# Mutational analysis of a nanobody designed against a Strongyloididae UPF0235 protein

The site on this UPF0235 protein from Strongyloididae posed a mixed chemical problem. A binder had to cover the nonpolar face of a helix while accommodating the lysines around it and the acidic residues of a neighboring strand and loop.

Target sequence: MRRSFLLGMKKNIKNKPLKVKEAPTENQTGPIVKNPDGTIVIKIHATPGAKKNTILEIGDEEIRTQINSPPVDGKANDELISFFRDILDVKKSEIFIDKGLKSRNKLLVVNSPKYDVQTLKVKLYASLEK

Starting nanobody (VHH) sequence: QVQLVESGGGLVQTGDSLRLSCAASGRAFGSIFLGWFRQAPGKERELVAAILWDSPNNYYADFAKGRFTISRDNAKNMLYLRMSSLKPEDTAVYYCAAVVWLGGGSGRRLHKYWGQGTQVTVSS

Predicted complex (target, then binder):
Amino acid sequence: MRRSFLLGMKKNIKNKPLKVKEAPTENQTGPIVKNPDGTIVIKIHATPGAKKNTILEIGDEEIRTQINSPPVDGKANDELISFFRDILDVKKSEIFIDKGLKSRNKLLVVNSPKYDVQTLKVKLYASLEK
Amino acid sequence: QVQLVESGGGLVQTGDSLRLSCAASGRAFGSIFLGWFRQAPGKERELVAAILWDSPNNYYADFAKGRFTISRDNAKNMLYLRMSSLKPEDTAVYYCAAVVWLGGGSGRRLHKYWGQGTQVTVSS
């Protein structure tokens, strides 16, 4: 359900009672977002040419990832998918790149009964290099 | 700064129970993720259990379900792992970890801090 987009009460811009339910609004911002169809999107900035696959940084808007592949779009994409498949232990059919096949800014889609947004966050936080 | 110090490891027998403790200082209990990991010799470090600040349910790896319980005590700044029905396969160094936001506004990023580890050895 995508009815409201509130990030919480960090800025007291309006002095209204808090009536926003937490779960739906939190999943609409940040690098891990739930689609209306139930799939989960991971917003990735991928840098090829590294010596190992690494989740370098999880920020407010994207996950910065190094990929052990030549800087050739098809090979980098294959390795990126393989890296996240291993982290998440999902089937090949359950993960794919939706957008950004020729861009470093990629949308990785996960469609697996193993995960909701929160359990996927656990796996990604666990995999963070630092 | 975040400091994490594990304790409670030791040598036990198959079937025994053991409670690990993690004393946290600094910003550790403002963490979005608190967790236990383990690493057996020659193996990669693996997640055992975790608490997310915004989730009502704790996470457990498959091998931990039904045997291990993660909990926290905010008044004492402690994270715990109660392990029961221990097996030789549970032999590992156990690490406490915390993930916190660093920086402010739209430029902030997550950072993970680790304890030094505590050895658990389960004999046959």

Numbering is sequential along each chain and follows no antibody scheme. In the starting complex, the nanobody's CDR1 and CDR2 loops and part of its framework covered the target helix around V122, Y125 and A126. CDR3 reached the stretch from E57 to D60 and the target's C-terminal tail. All structures and outcomes described here were computational predictions, untested by experiment. Each variant was built on and compared with the best design up to that point, called the template. All mutations were in the nanobody.

(1) P56S and L110H were introduced together. P56 in CDR2 had only grazed target Q118, whereas L110 in CDR3 lay against target I58 and Y125 and shared a backbone hydrogen bond with I58. The variant underperformed the template in silico and was discarded. S56 made no stable contact, and H110 turned to target L56, E57 and L128, hydrogen bonding to the L56 backbone. Packing by binder F33, L52 and W101 also changed. Loss of the leucine's hold on both strand and helix was a plausible cause, although neither mutation was tested alone.

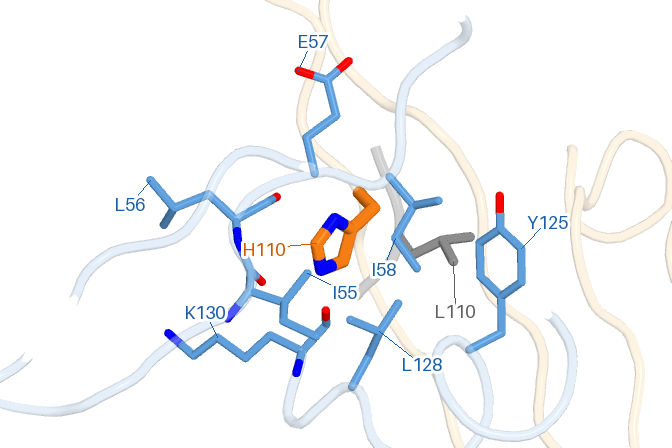
L110H near target I58, Y125 and L128, with the old side chain in gray, the new one in orange and target residues in blue. Only one of the repeated predictions is pictured each time, with dashes for its possible hydrogen bonds; the text goes by what most predictions agree on, which may be fewer bonds.

(2) Y59R replaced a CDR2 tyrosine that rested on target V122 and hydrogen bonded to K123. It underperformed in silico and was not kept. R59 touched target T119 and V122 but lacked the hydrogen bond. A flexible cation probably suited this spot beside a lysine less well than the aromatic ring did.

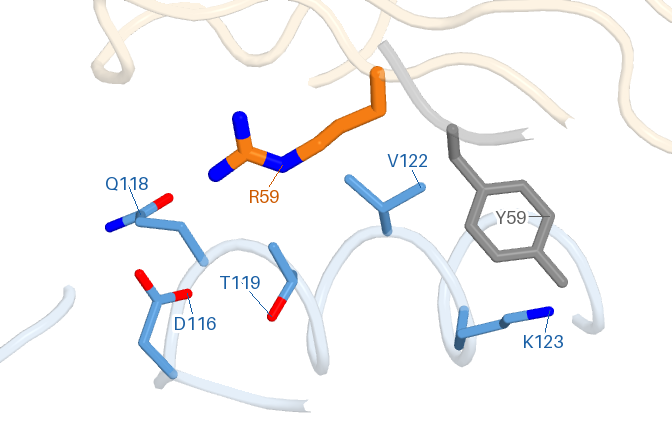
Y59R beside target T119, V122 and K123.

(3) H111D changed a CDR3 histidine that leaned on target K130. The template outperformed this variant by a wide margin in silico. D111 had no stable partner, and the nanobody shifted, gaining a backbone hydrogen bond between its N57 and target Q118. An acid might have seemed a natural match for the lysine, but here it apparently disturbed the docking, for reasons the contacts did not reveal.

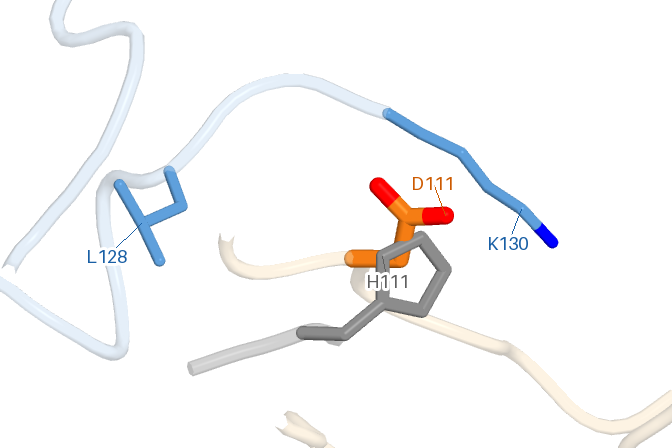
H111D with target L128 and K130.

(4) F33N exchanged the CDR1 phenylalanine that covered target V122 and Y125 for asparagine. The variant underperformed severely in silico and was dropped. No reliable binding pose was predicted. A small polar amide was probably unable to replace the ring on this hydrophobic surface.

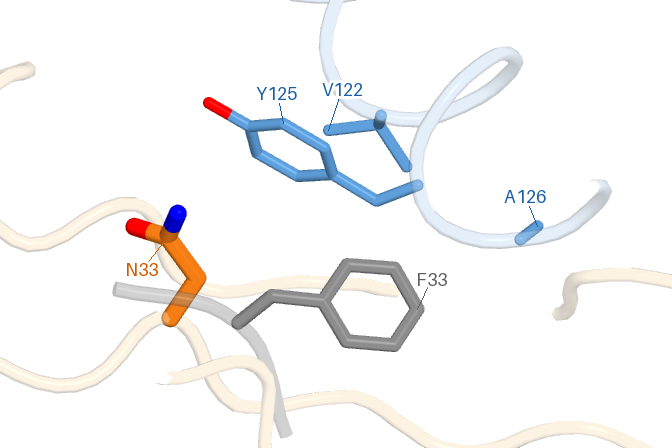
F33N facing target V122, Y125 and A126.

(5) D54H and R108Q altered charged residues in CDR2 and CDR3. D54 had formed a salt bridge with target K121 while lying near the like-charged E26, and R108 had packed against and ion-paired with target D60. In silico, the pair fell far below the template, which was retained. The nanobody could no longer be placed with confidence. Removing the salt bridges together may have been responsible, but the share of each mutation was unknown.

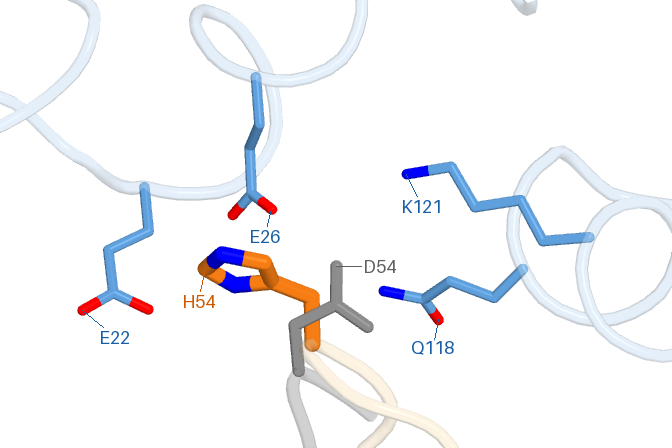
D54H near target E26, Q118 and K121, with the variant superimposed on the template's pose.

(6) I32V shortened a CDR1 side chain that touched target Y125. This variant outperformed the starting design in silico and became the template. V32 still touched Y125, so the contacts did not explain the gain. The smaller branched side chain may simply have fitted more easily beside the ring.

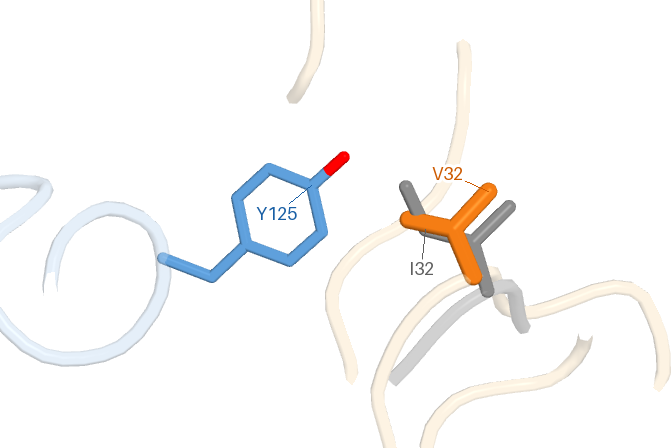
I32V next to target Y125.

(7) Y59I was combined with S106R. Y59 had contacted target V122 and K123 and hydrogen bonded to the latter, while S106 in CDR3 only brushed target D60. The combination greatly underperformed in silico and was set aside. I59 met target T119 and V122 but not K123, binder L47 lost contact with target A126, and R106 formed a salt bridge with target E61. As with Y59R, removing the tyrosine was a likely liability, though R106 could have contributed.

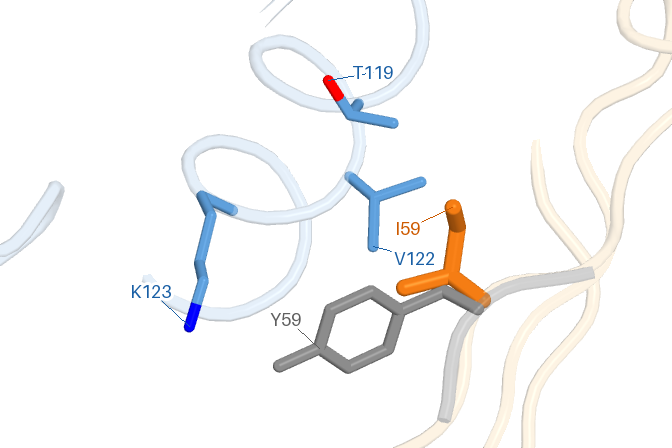
Y59I with target T119, V122 and K123.

(8) D54N and H111I replaced the aspartate paired with target K121 and the histidine lying against target K130. The variant roughly matched the template in silico and was not adopted. Neither new residue held a stable contact. Unless the mutations offset each other, those interactions were dispensable. This suggested that H111D had suffered from the aspartate itself, and that variant 5 reflected more than the lost K121 bridge.

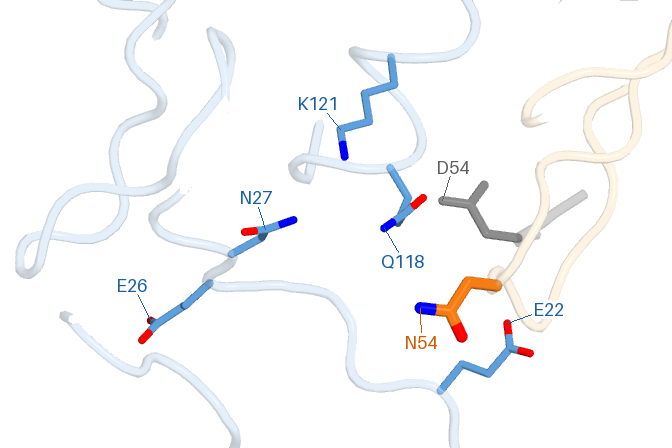
D54N among target E26, Q118 and K121.

(9) F33M and R109Y changed the phenylalanine on target V122 and Y125 and a CDR3 arginine that lay against target E57. Together they outperformed the template in silico and were carried forward with I32V. M33 and Y109 kept their predecessors' partners. Binder K112 gained a backbone hydrogen bond with target K130 but stopped packing against L128, and binder Y59 lost its hydrogen bond to target K123. Methionine may have adapted better to the helix, or tyrosine may have covered E57 better, but the effects were not separated.

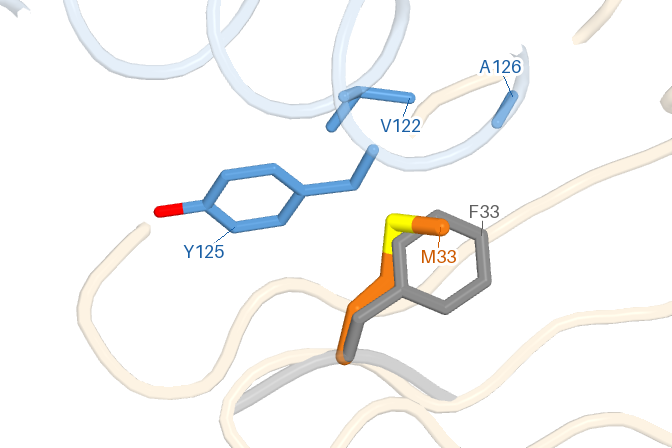
F33M against target V122, Y125 and A126, with the earlier binder superimposed on the variant's pose.

(10) S55A removed the hydroxyl from a CDR2 serine that touched target Q118. Performance in silico was essentially unchanged, and the template stood. A55 preserved the contact, suggesting that the hydroxyl mattered little. The backbone bond between binder K112 and target K130 disappeared without evident cost.

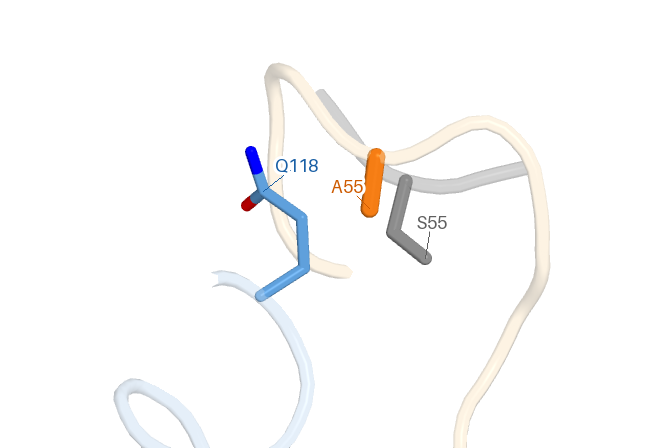
S55A beside target Q118.

(11) S106G altered a CDR3 serine that had no stable target contact in this template. The variant performed on a par with the template in silico and was not kept. G106 likewise had no partner, which probably explained the tolerance. Elsewhere, binder D54 lost its bridge to target K121 and lay near E26, and binder K112 lost its backbone bond with target K130.

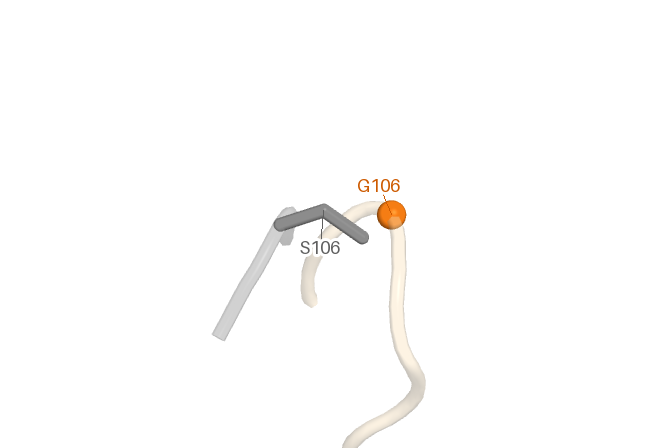
S106G, with no target residue near enough to be shown.

(12) W53M was paired with G104T. W53 in CDR2 had rested against target P24, and G104 in CDR3 had no persistent contact. The variant neither outperformed nor underperformed in silico, leaving the template in place. Neither M53 nor T104 engaged the target steadily, so the P24 contact appeared to be peripheral.

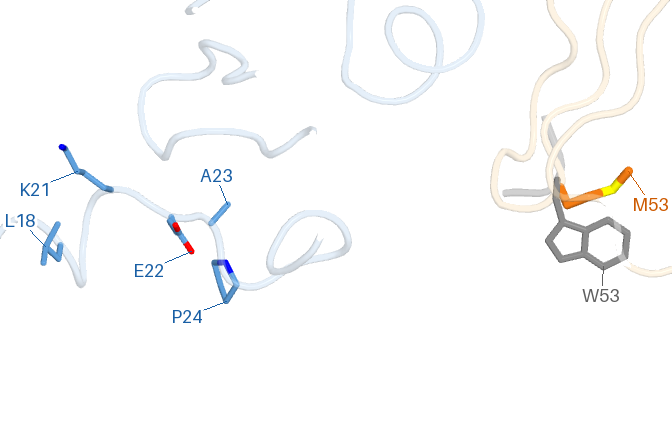
W53M near target K21, E22, A23 and P24.

(13) L52V trimmed a CDR2 leucine that spanned target Q118, K121, V122 and Y125. The template outperformed it in silico and was retained. V52 reached only V122, and the salt bridge from binder D54 to target K121 was lost. Because that bridge had seemed dispensable, reduced coverage of the helix was the likelier cause.

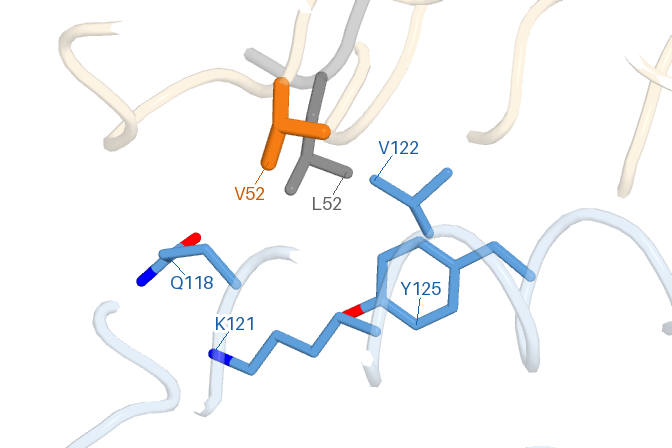
L52V facing target Q118, K121, V122 and Y125.

(14) L102V shortened a CDR3 leucine with no stable partner on the target. It made no appreciable difference in silico and was not carried forward. V102 also lacked a steady contact, consistent with a position outside the interface.

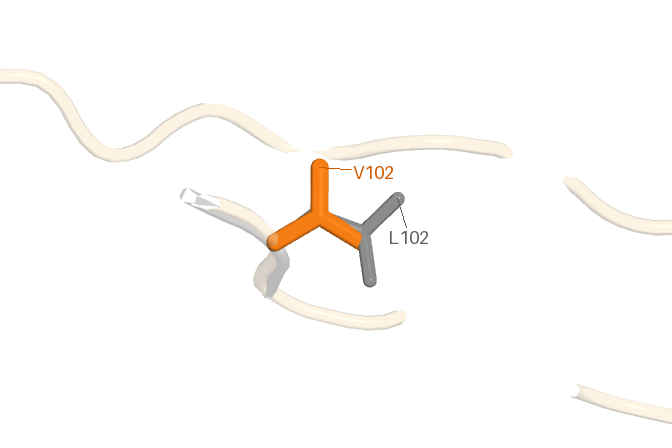
L102V, with no target residue within drawing distance.

(15) D54E and H111K changed the residues that ion-paired with target K121 and packed against target K130, respectively. The variant was comparable to the template in silico and did not replace it. E54 kept the salt bridge and also packed against K121, while K111 only skimmed target L128 and K130. Both positions again seemed to allow some variation.

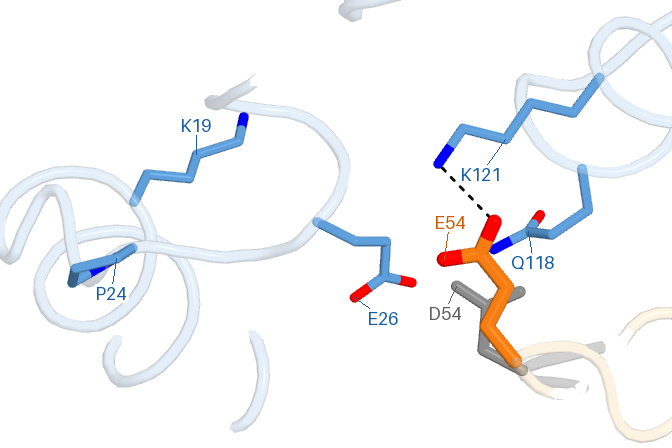
D54E with target E26, Q118 and K121.

(16) L52F and H111D replaced the leucine spanning target Q118, K121, V122 and Y125 and the histidine on target K130. This variant underperformed by a large margin in silico and was rejected. The pose shifted, F52 kept the helix contacts except K121, and D111 formed a salt bridge with K130. Binder S55 and N57 gained hydrogen bonds to target Q118, and binder V99 met target Y125, but the bridge to target K121 and the backbone bond to target K130 were lost. H111D alone had also produced a shift and a large drop, making it the likelier cause, although the bulkier F52 may have contributed.

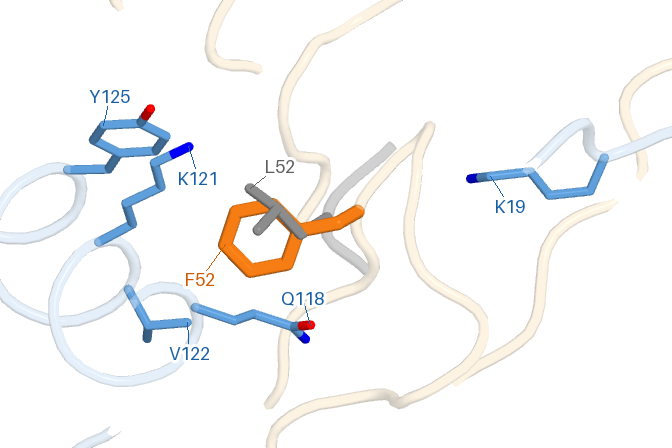
L52F against target Q118, K121, V122 and Y125, with the earlier binder superimposed on the variant's pose.

(17) M33R was combined with P56K. M33 had covered target V122 and Y125, whereas P56 had no stable contact. In silico, the template far outperformed the variant and was kept. No dependable pose emerged. As with F33N, a polar group on the hydrophobic helix face was the probable problem, though replacing the proline could also have altered CDR2.

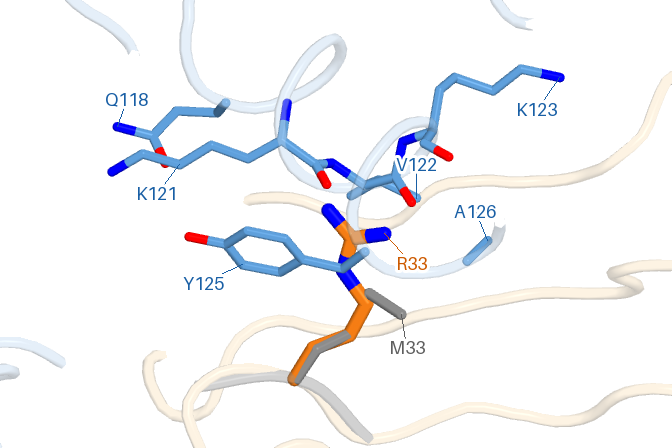
M33R near target V122, Y125 and A126, with the variant superimposed on the template's pose.

The best design overall was variant 9, which carried I32V, F33M and R109Y. It outperformed the starting nanobody in silico, and its interface was predicted with confidence.

Final sequence: QVQLVESGGGLVQTGDSLRLSCAASGRAFGSVMLGWFRQAPGKERELVAAILWDSPNNYYADFAKGRFTISRDNAKNMLYLRMSSLKPEDTAVYYCAAVVWLGGGSGRYLHKYWGQGTQVTVSS

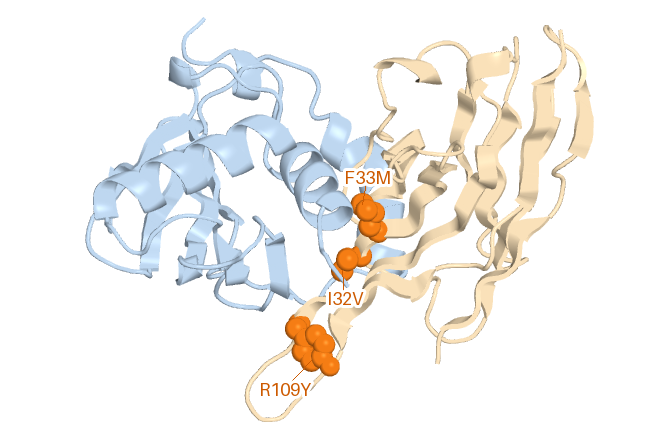
The final complex, with the target in pale blue, the nanobody in pale orange and the side chains changed by I32V, F33M and R109Y as orange spheres.

The predictions favored hydrophobic coverage of the target helix around V122 and Y125. On the binder, this meant a compact valine at 32, a sizeable nonpolar residue such as methionine or phenylalanine at 33, the reach of leucine at 52 and tyrosine at 59, with framework F37 and L47 against target A126. In CDR3, the favored arrangement had L110 linking target I58 and Y125, Y109 on target E57, W101 and R108 at target D60, and K112 hydrogen bonding to the target's C-terminal backbone. None of these CDR3 residues was tested in isolation.

Binder positions 53, 54, 55, 102, 104 and 106 tolerated at least some substitutions, without benefit. The predictions disfavored polar or charged residues at 33, a shorter side chain at 52, loss of the tyrosine at 59, aspartate at 111 and, less certainly, histidine at 110 or loss of the arginine at 108. New salt bridges at the rim did not rescue variants in which the helix packing or the pose had changed.